A lone tryptophan, the only one in its sequence, marks one end of the binding site on this target, a Cro/C1-type helix-turn-helix domain from Eubacteriales. From there the site runs across a helical surface to a tail rich in glutamate.

The target: MRYRLKEARLKRQLTQQEVATYIGISQRNYCDIERNKSNPSWTVAQRLENFFGVPASELLAEGEEEPV

The starting design, a 94-residue minibinder: SRPAYELERLINSFNVVLKLLKQGVAEGRDEETPKKYYREMISLAKQVDEKLKEIKKKKIKLTKKNKEMVKKHREELKKNKEPLKKALGLEGEQ

The predicted pose of the binder on its target:
Amino acid sequence: MRYRLKEARLKRQLTQQEVATYIGISQRNYCDIERNKSNPSWTVAQRLENFFGVPASELLAEGEEEPV
Amino acid sequence: SRPAYELERLINSFNVVLKLLKQGVAEGRDEETPKKYYREMISLAKQVDEKLKEIKKKKIKLTKKNKEMVKKHREELKKNKEPLKKALGLEGEQ
């Protein structure tokens, strides 16, 4: 799971389809990226960084929510 | 522990930027974005070192997984830093 990417999307109250539309990929492809099932292309990684205003290194790092 | 969790996140972020950097160098269509990622890679490596100093100072025991992640991180940094620096024309930077 790319928890920071999911967190960034949810903070903006966006669906996976809405993010996918903004960055120009399918909802399935975005879902797989968020779940760490696939990696984005260079171009898609740049669009995510620009859209969220968060470094791609942070958005795309595998990880879970910090345990309580 | 929180420092160990943060160490993992920093190393994972380092691995992402290293992968993107290699892709950017291989594509060769943009010069400035790969340079930005190189500098980010170096910044993340410094943050990993600082986190390890904190972990040692606080006497936090790392798991076997975390120790292996640190070992691999150091190997990747050593292997890639100078070739990428040279490929990007950044001789004279850290």

That tryptophan is W42, and the binder initially surrounds it with L20, E27, T33, P34 and Y37. The binder's first helix also crosses target S57 and reaches the tail, while its second helix faces target Q46 and E49. All structures and binding outcomes here are computer predictions, not measurements. Each trial makes one or more swaps in the current lead, the best binder so far.

## Trial 1: R9S

What happens when a long arginine in the first helix shrinks to serine?

Result: Predicted affinity falls sharply, and the starting design stays. Binder R9 lies against target R4 despite their shared positive charge. With serine, the model cannot place the binder reliably, so the long side chain may contribute more than the repulsion costs.

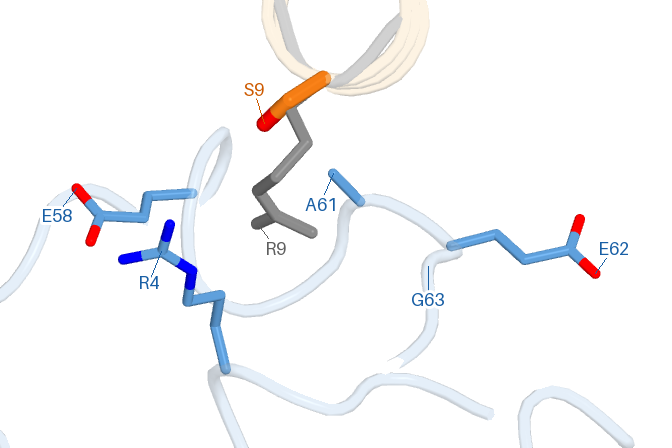
R9S laid onto the earlier pose, with the old side chain in gray, the new one in orange and target residues, including R4 and E58, in blue. The close-ups each come from a single predicted structure, whose polar contacts are dashed; some don't hold up in repeat predictions, and the text doesn't count them.

## Trial 2: V16I/Q23L

How does the first helix take an isoleucine and a leucine together?

Result: The pair ranks far worse and is dropped. Binder V16 nestles against target S57, L60 and A61, while Q23 only grazes target W42. The variant has no dependable pose. Crowding at position 16 is plausible, but the swaps cannot be separated.

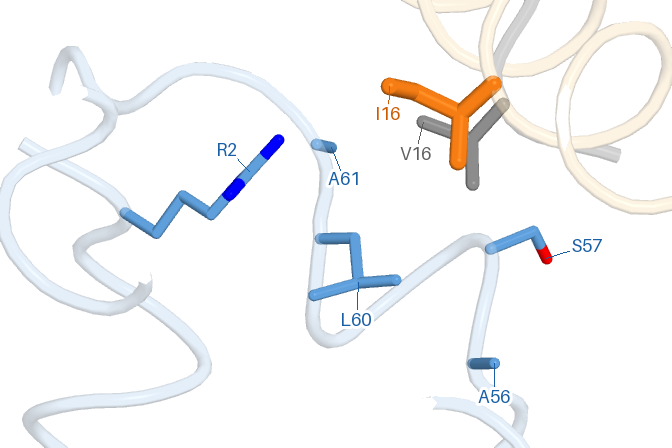
V16I beside target S57, L60 and A61.

## Trial 3: L44Y

What does tyrosine do in place of a leucine on the second helix?

Result: The design is predicted to bind more tightly, and L44Y enters the current lead. Leucine hardly reaches target S57, whereas tyrosine rests against it and forms a hydrogen bond. Binder V17 also takes over close packing with that serine from S13. The longer, hydroxyl-tipped side chain seems worth bringing binder E40 near the like-charged target E49.

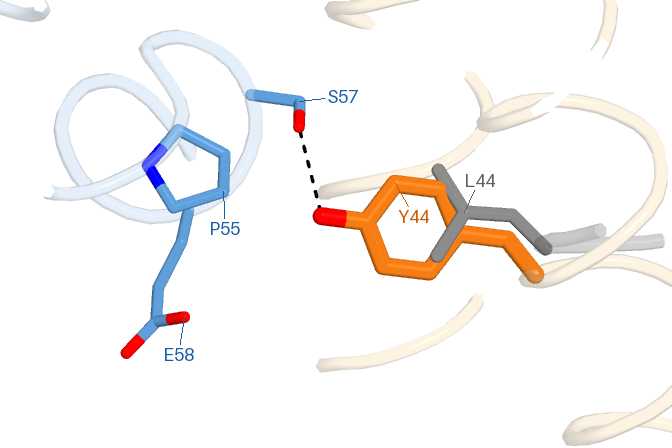
L44Y with target P55, S57 and E58.

## Trial 4: Y5W/K36R

What about a larger ring on the first helix, plus arginine for lysine on the second?

Result: Predicted affinity rises, and both swaps carry forward. Like tyrosine, binder W5 lies along target E65, E66 and P67. It keeps the hydrogen bond to the target backbone at E64 but loses the one at E66. Binder R36 preserves the salt bridge to target E49, and binder E6 no longer sits near target E66. A broader ring or less repulsion could help, though neither swap can claim the gain alone.

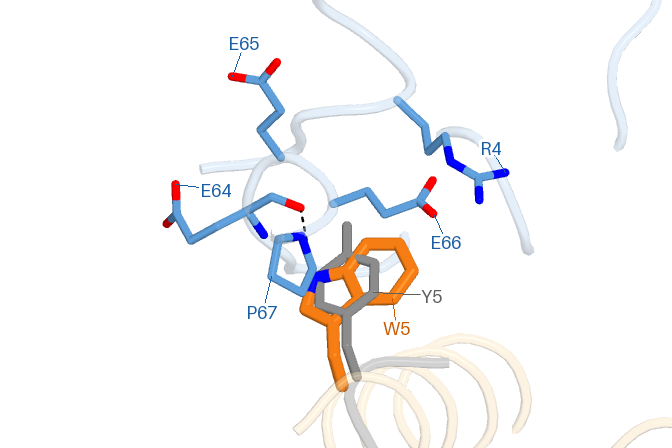
Y5W along target E64 to P67.

## Trial 5: W5Y/Y44L

What if binder positions 5 and 44 return to their original residues?

Result: This version is expected to be a much weaker binder, so the current lead stands. Y5 regains its bond to the backbone of target E66, but L44 gives up the hydrogen bond and packing at target S57. Only K36R now differs from the start, and it apparently cannot sustain the gains by itself.

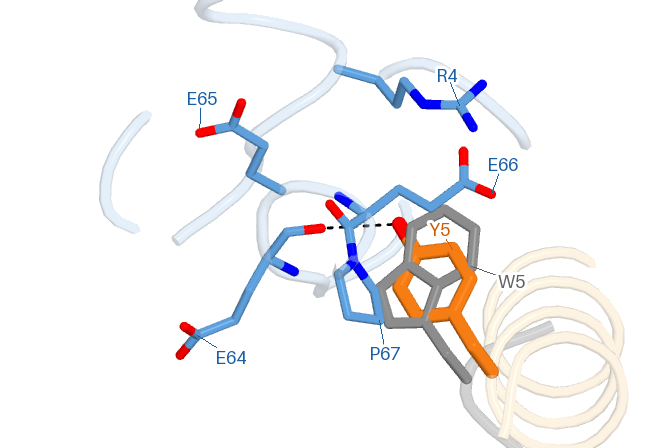
W5Y beside target E64, E66 and P67.

## Trial 6: S13T

Does adding a methyl group to a first-helix serine matter?

Result: It ranks far worse, and serine stays. Binder S13 hydrogen-bonds to the backbone of target S57. Threonine retains a hydroxyl, yet no reliable complex emerges. Its branch close to the backbone may fit poorly here.

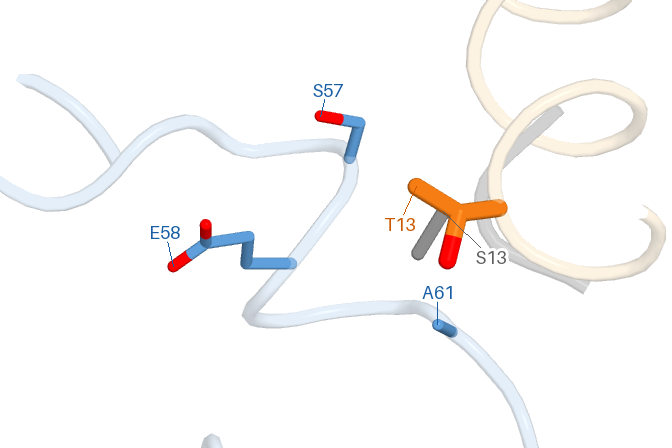
S13T near target S57, E58 and A61.

## Trial 7: S13K

How does lysine fare at the same position?

Result: Predicted affinity is about unchanged, and the current lead keeps S13. Lysine trades the backbone hydrogen bond for packing against target S57 and a salt bridge to target E58, which binder R9 also engages. Binder V17 loses its contact with target S57. Gains and losses seem to cancel, suggesting that a flexible, unbranched chain can find room.

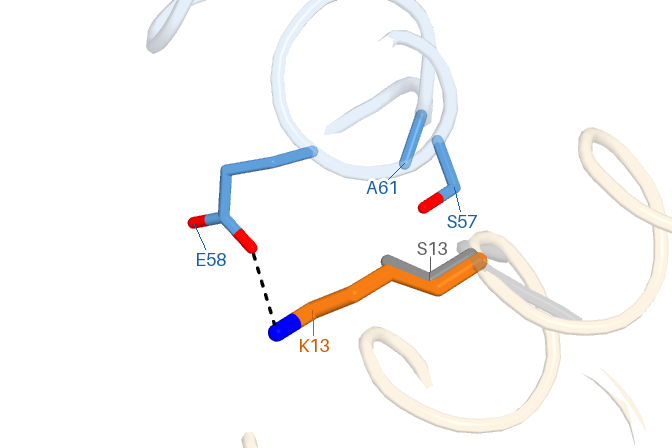
S13K with target S57 and E58.

## Trial 8: Y37E

What follows when a second-helix tyrosine becomes glutamate?

Result: The variant is predicted to bind far more weakly and is set aside. Binder Y37 leans on target W42 and hydrogen-bonds to target Q46 and E49. Glutamate yields no trustworthy pose, perhaps because it removes the ring and brings negative charge toward E49.

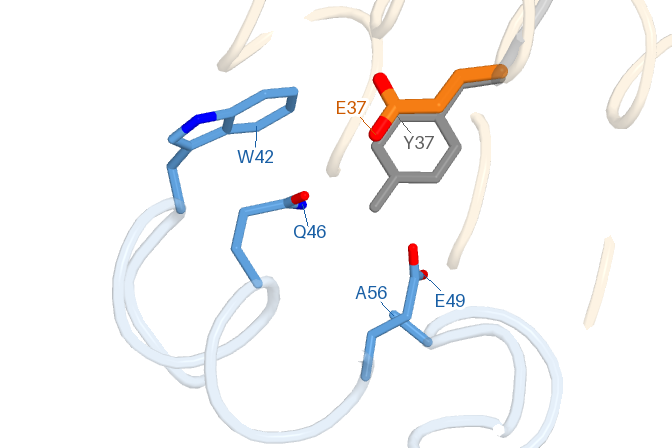
Y37E laid onto the earlier pose, with target W42, Q46 and E49.

## Trial 9: W5N

Can asparagine stand in for the tryptophan early in the first helix?

Result: Predicted affinity falls steeply, so W5 remains. Asparagine hydrogen-bonds to target E65 but does not reproduce the ring's broad contact with the tail. Binder R2 also loses its packing and salt bridge with target E66, suggesting that the ring holds the tail in place for its neighbor.

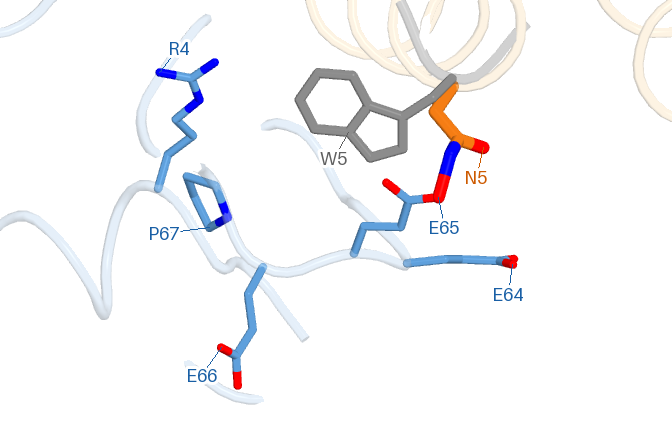
W5N near target E65, E66 and P67.

## Trial 10: W5S

And what does serine do there?

Result: It too ranks far worse and is discarded. Binder S5 makes no lasting contact with the target, and binder R2 again lets go of target E66. Both small polar replacements point to a need for aromatic surface, even against an acidic tail.

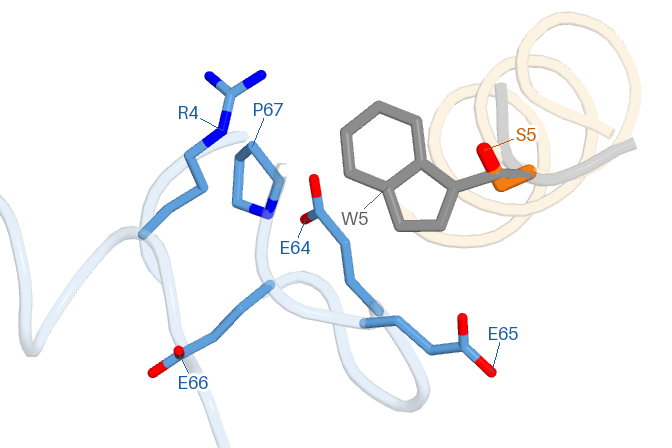
W5S alongside target E64 to P67.

## Trial 11: R36H

How does histidine compare with arginine on the second helix?

Result: A much weaker binder is expected, and R36 is retained. The salt bridge to target E49 disappears, as do the hydrogen bond from binder Y37 to E49 and the contact of binder V17 with target S57. Histidine, shorter and mostly neutral, probably lacks the reach and charge required.

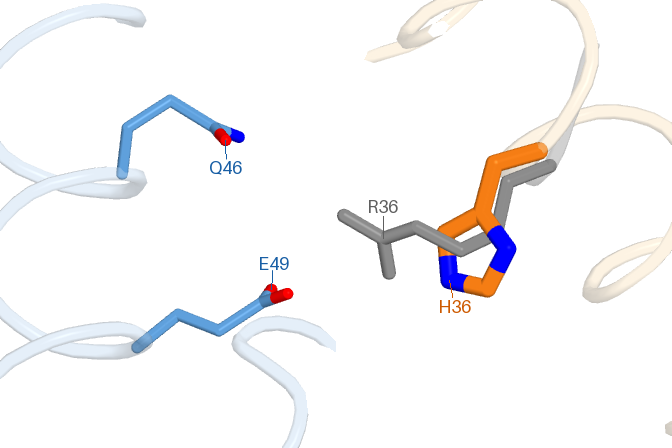
R36H with target Q46 and E49.

## Trial 12: W5Y/Y37I

What comes of pairing tyrosine at binder position 5 with isoleucine at 37?

Result: The combination ranks far worse and is not kept. Its placement is uncertain, so new contacts cannot be read. Earlier designs dock with Y5, which casts suspicion on isoleucine: it cannot make tyrosine's hydrogen bonds to target Q46 and E49. Still, this trial does not isolate it.

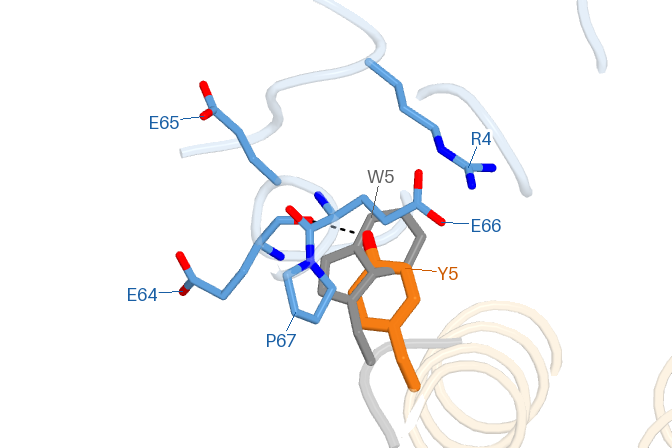
W5Y with target E64, E65, E66 and P67.

## Trial 13: P34K

What happens when a proline in the second helix becomes lysine?

Result: Predicted affinity rises, and P34K joins the current lead. Proline sits against target W42, while lysine only brushes it, and binder L20 shifts from target W42 to A45. These contacts do not readily explain the gain. Removing proline's backbone constraint may let the helix settle more favorably.

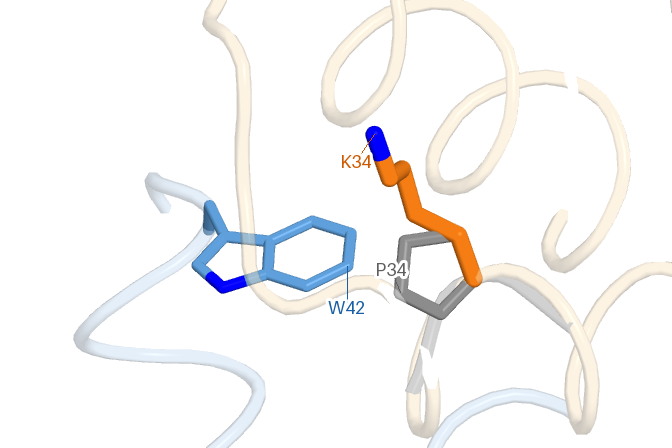
P34K beside target W42.

## Trial 14: S13Y/G24V

What if two small residues in the first helix both grow?

Result: The design is predicted to bind much more weakly, and neither swap survives. Y13 replaces serine's backbone bond with a hydrogen bond to target R4 and contacts with target S57, E58 and A61. V24 meets target W42, which glycine scarcely touches. Binder L20, Q23 and E27 also engage W42, but binder R9, N12 and R29 lose their packing against target R4, A61 and W42, respectively. The added bulk may shift the whole interface.

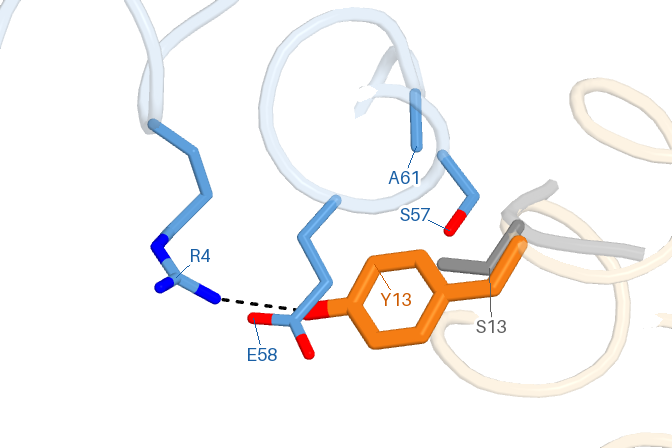
S13Y among target R4, S57, E58 and A61.

## Trial 15: L20D/R29L

How do aspartate in the first helix and leucine in the following loop work together?

Result: Predicted affinity falls a long way, leaving the current lead in place. Binder L20 touches target A45 and binder R29 lies against target W42, but the variant finds no convincing pose. A charge in that nonpolar patch is a likely cost, although either swap could contribute.

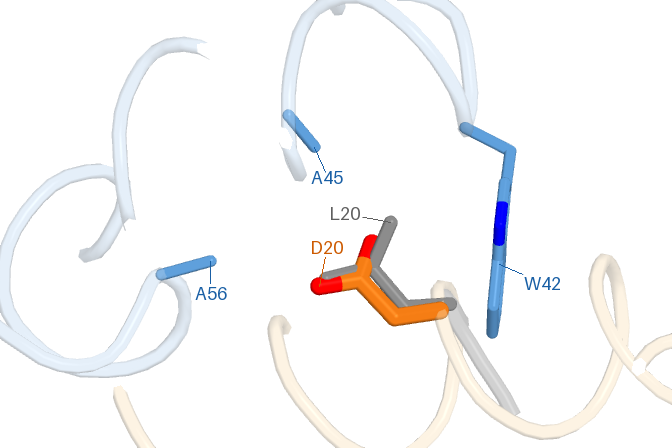
L20D laid onto the earlier pose, near target W42, A45 and A56.

## Trial 16: R9D

What does reversing the charge at binder position 9 do?

Result: It ranks worse, so arginine stays. Aspartate forms a salt bridge with target R4 and a hydrogen bond with target Y3, which binder W5 now touches too. However, arginine's packing and its bond to the backbone of target E58 are gone, and binder N12 leaves target A61. Complementary charge apparently does not repay those losses.

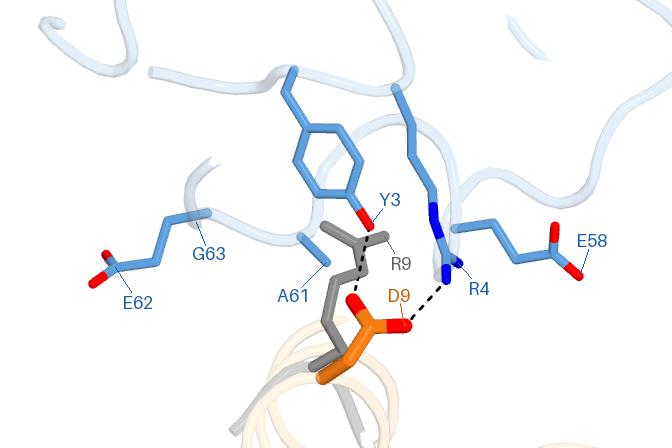
R9D with target Y3, R4 and E58.

## Trial 17: V16L

How does leucine suit the place of valine midway along the first helix?

Result: The variant is expected to be a far weaker binder and is dropped. Leucine still touches target L60 and A61 but loses S57. Binder N12 shifts its packing from target A61 to E62, and binder Y37 loses its bond to target E49. As with the earlier pair containing V16I, a space sized for valine would explain the outcome.

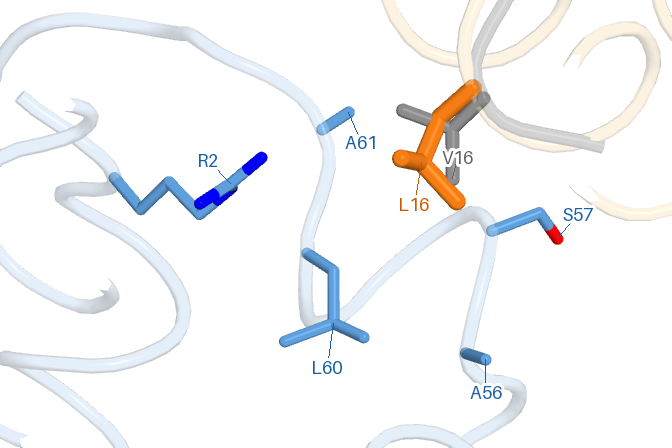
V16L near target S57, L60 and A61.

## Trial 18: R29I

What about isoleucine for arginine in the binder's connecting loop?

Result: Predicted affinity falls, and R29 is kept. Both side chains contact target W42, but the neighbors rearrange. Binder T33 and Y37 stop packing against it, Y37 hydrogen-bonds to it instead, and binder L20 moves over from target A45. Arginine's long, flat-ended side chain may better support the cluster around this ring.

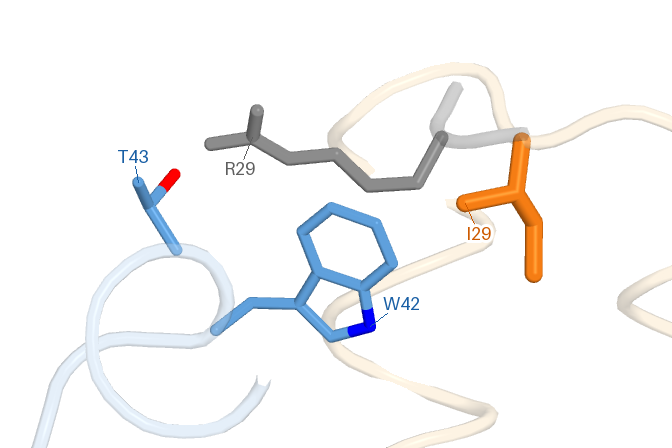
R29I beside target W42 and T43.

## Trial 19: R9Q

How does neutral glutamine behave at binder position 9?

Result: It ranks about the same, and the current lead is unchanged. Binder Q9 hydrogen-bonds to target R4 without charge repulsion, and binder S13 bonds to R4 too. Meanwhile, binder N12 and L20 lose their packing against target A61 and A45. Taken with serine and aspartate, this suggests that length matters more here than charge.

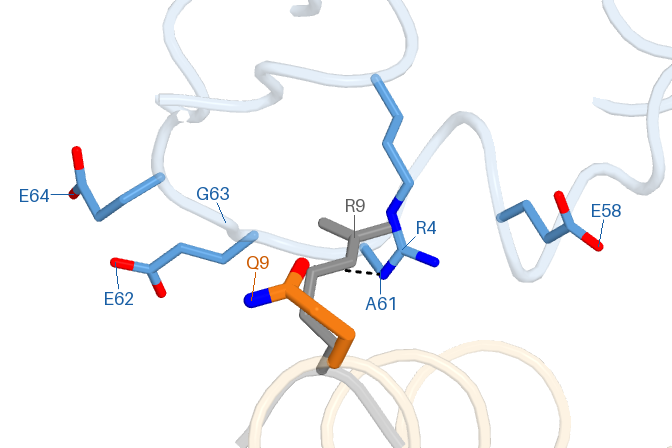
R9Q with target R4, E58 and A61.

## What this target wants

The best design carries Y5W/P34K/K36R/L44Y. It ranks far better than the start, and its interface is predicted with confidence.

Its sequence: SRPAWELERLINSFNVVLKLLKQGVAEGRDEETKKRYYREMISYAKQVDEKLKEIKKKKIKLTKKNKEMVKKHREELKKNKEPLKKALGLEGEQ

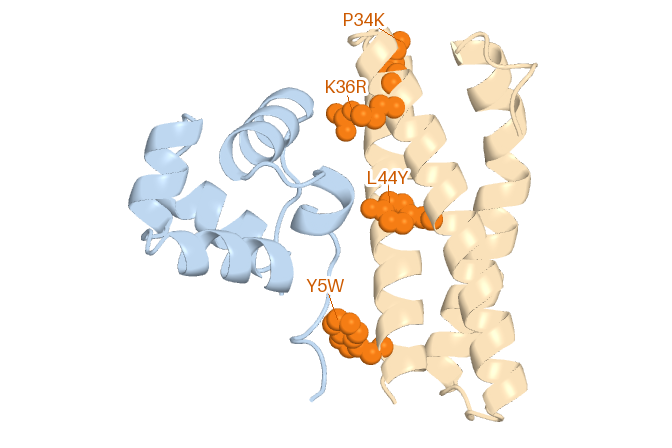
The final complex, with the target in pale blue, the binder in pale orange and side chains that differ from the start as orange spheres.

Along the target's acidic tail, the predictions favor a large aromatic at binder position 5, with binder R2 pairing with target E66. Nearby, position 9 does best with a long polar side chain, arginine or glutamine, facing target R4.

Around target S57, they favor tyrosine at binder position 44, valine at 16, and serine or lysine at 13. Around target W42 and E49, they favor binder Y37 for its ring and hydroxyl, a long positive side chain at 36, arginine at 29 and lysine over proline at 34. Keeping position 20 nonpolar looks prudent, though that evidence comes from a paired swap.

The predictions argue against small polar residues at binder positions 5 and 9, threonine at 13, extra bulk at 16, histidine at 36 and giving up the tyrosine at 37.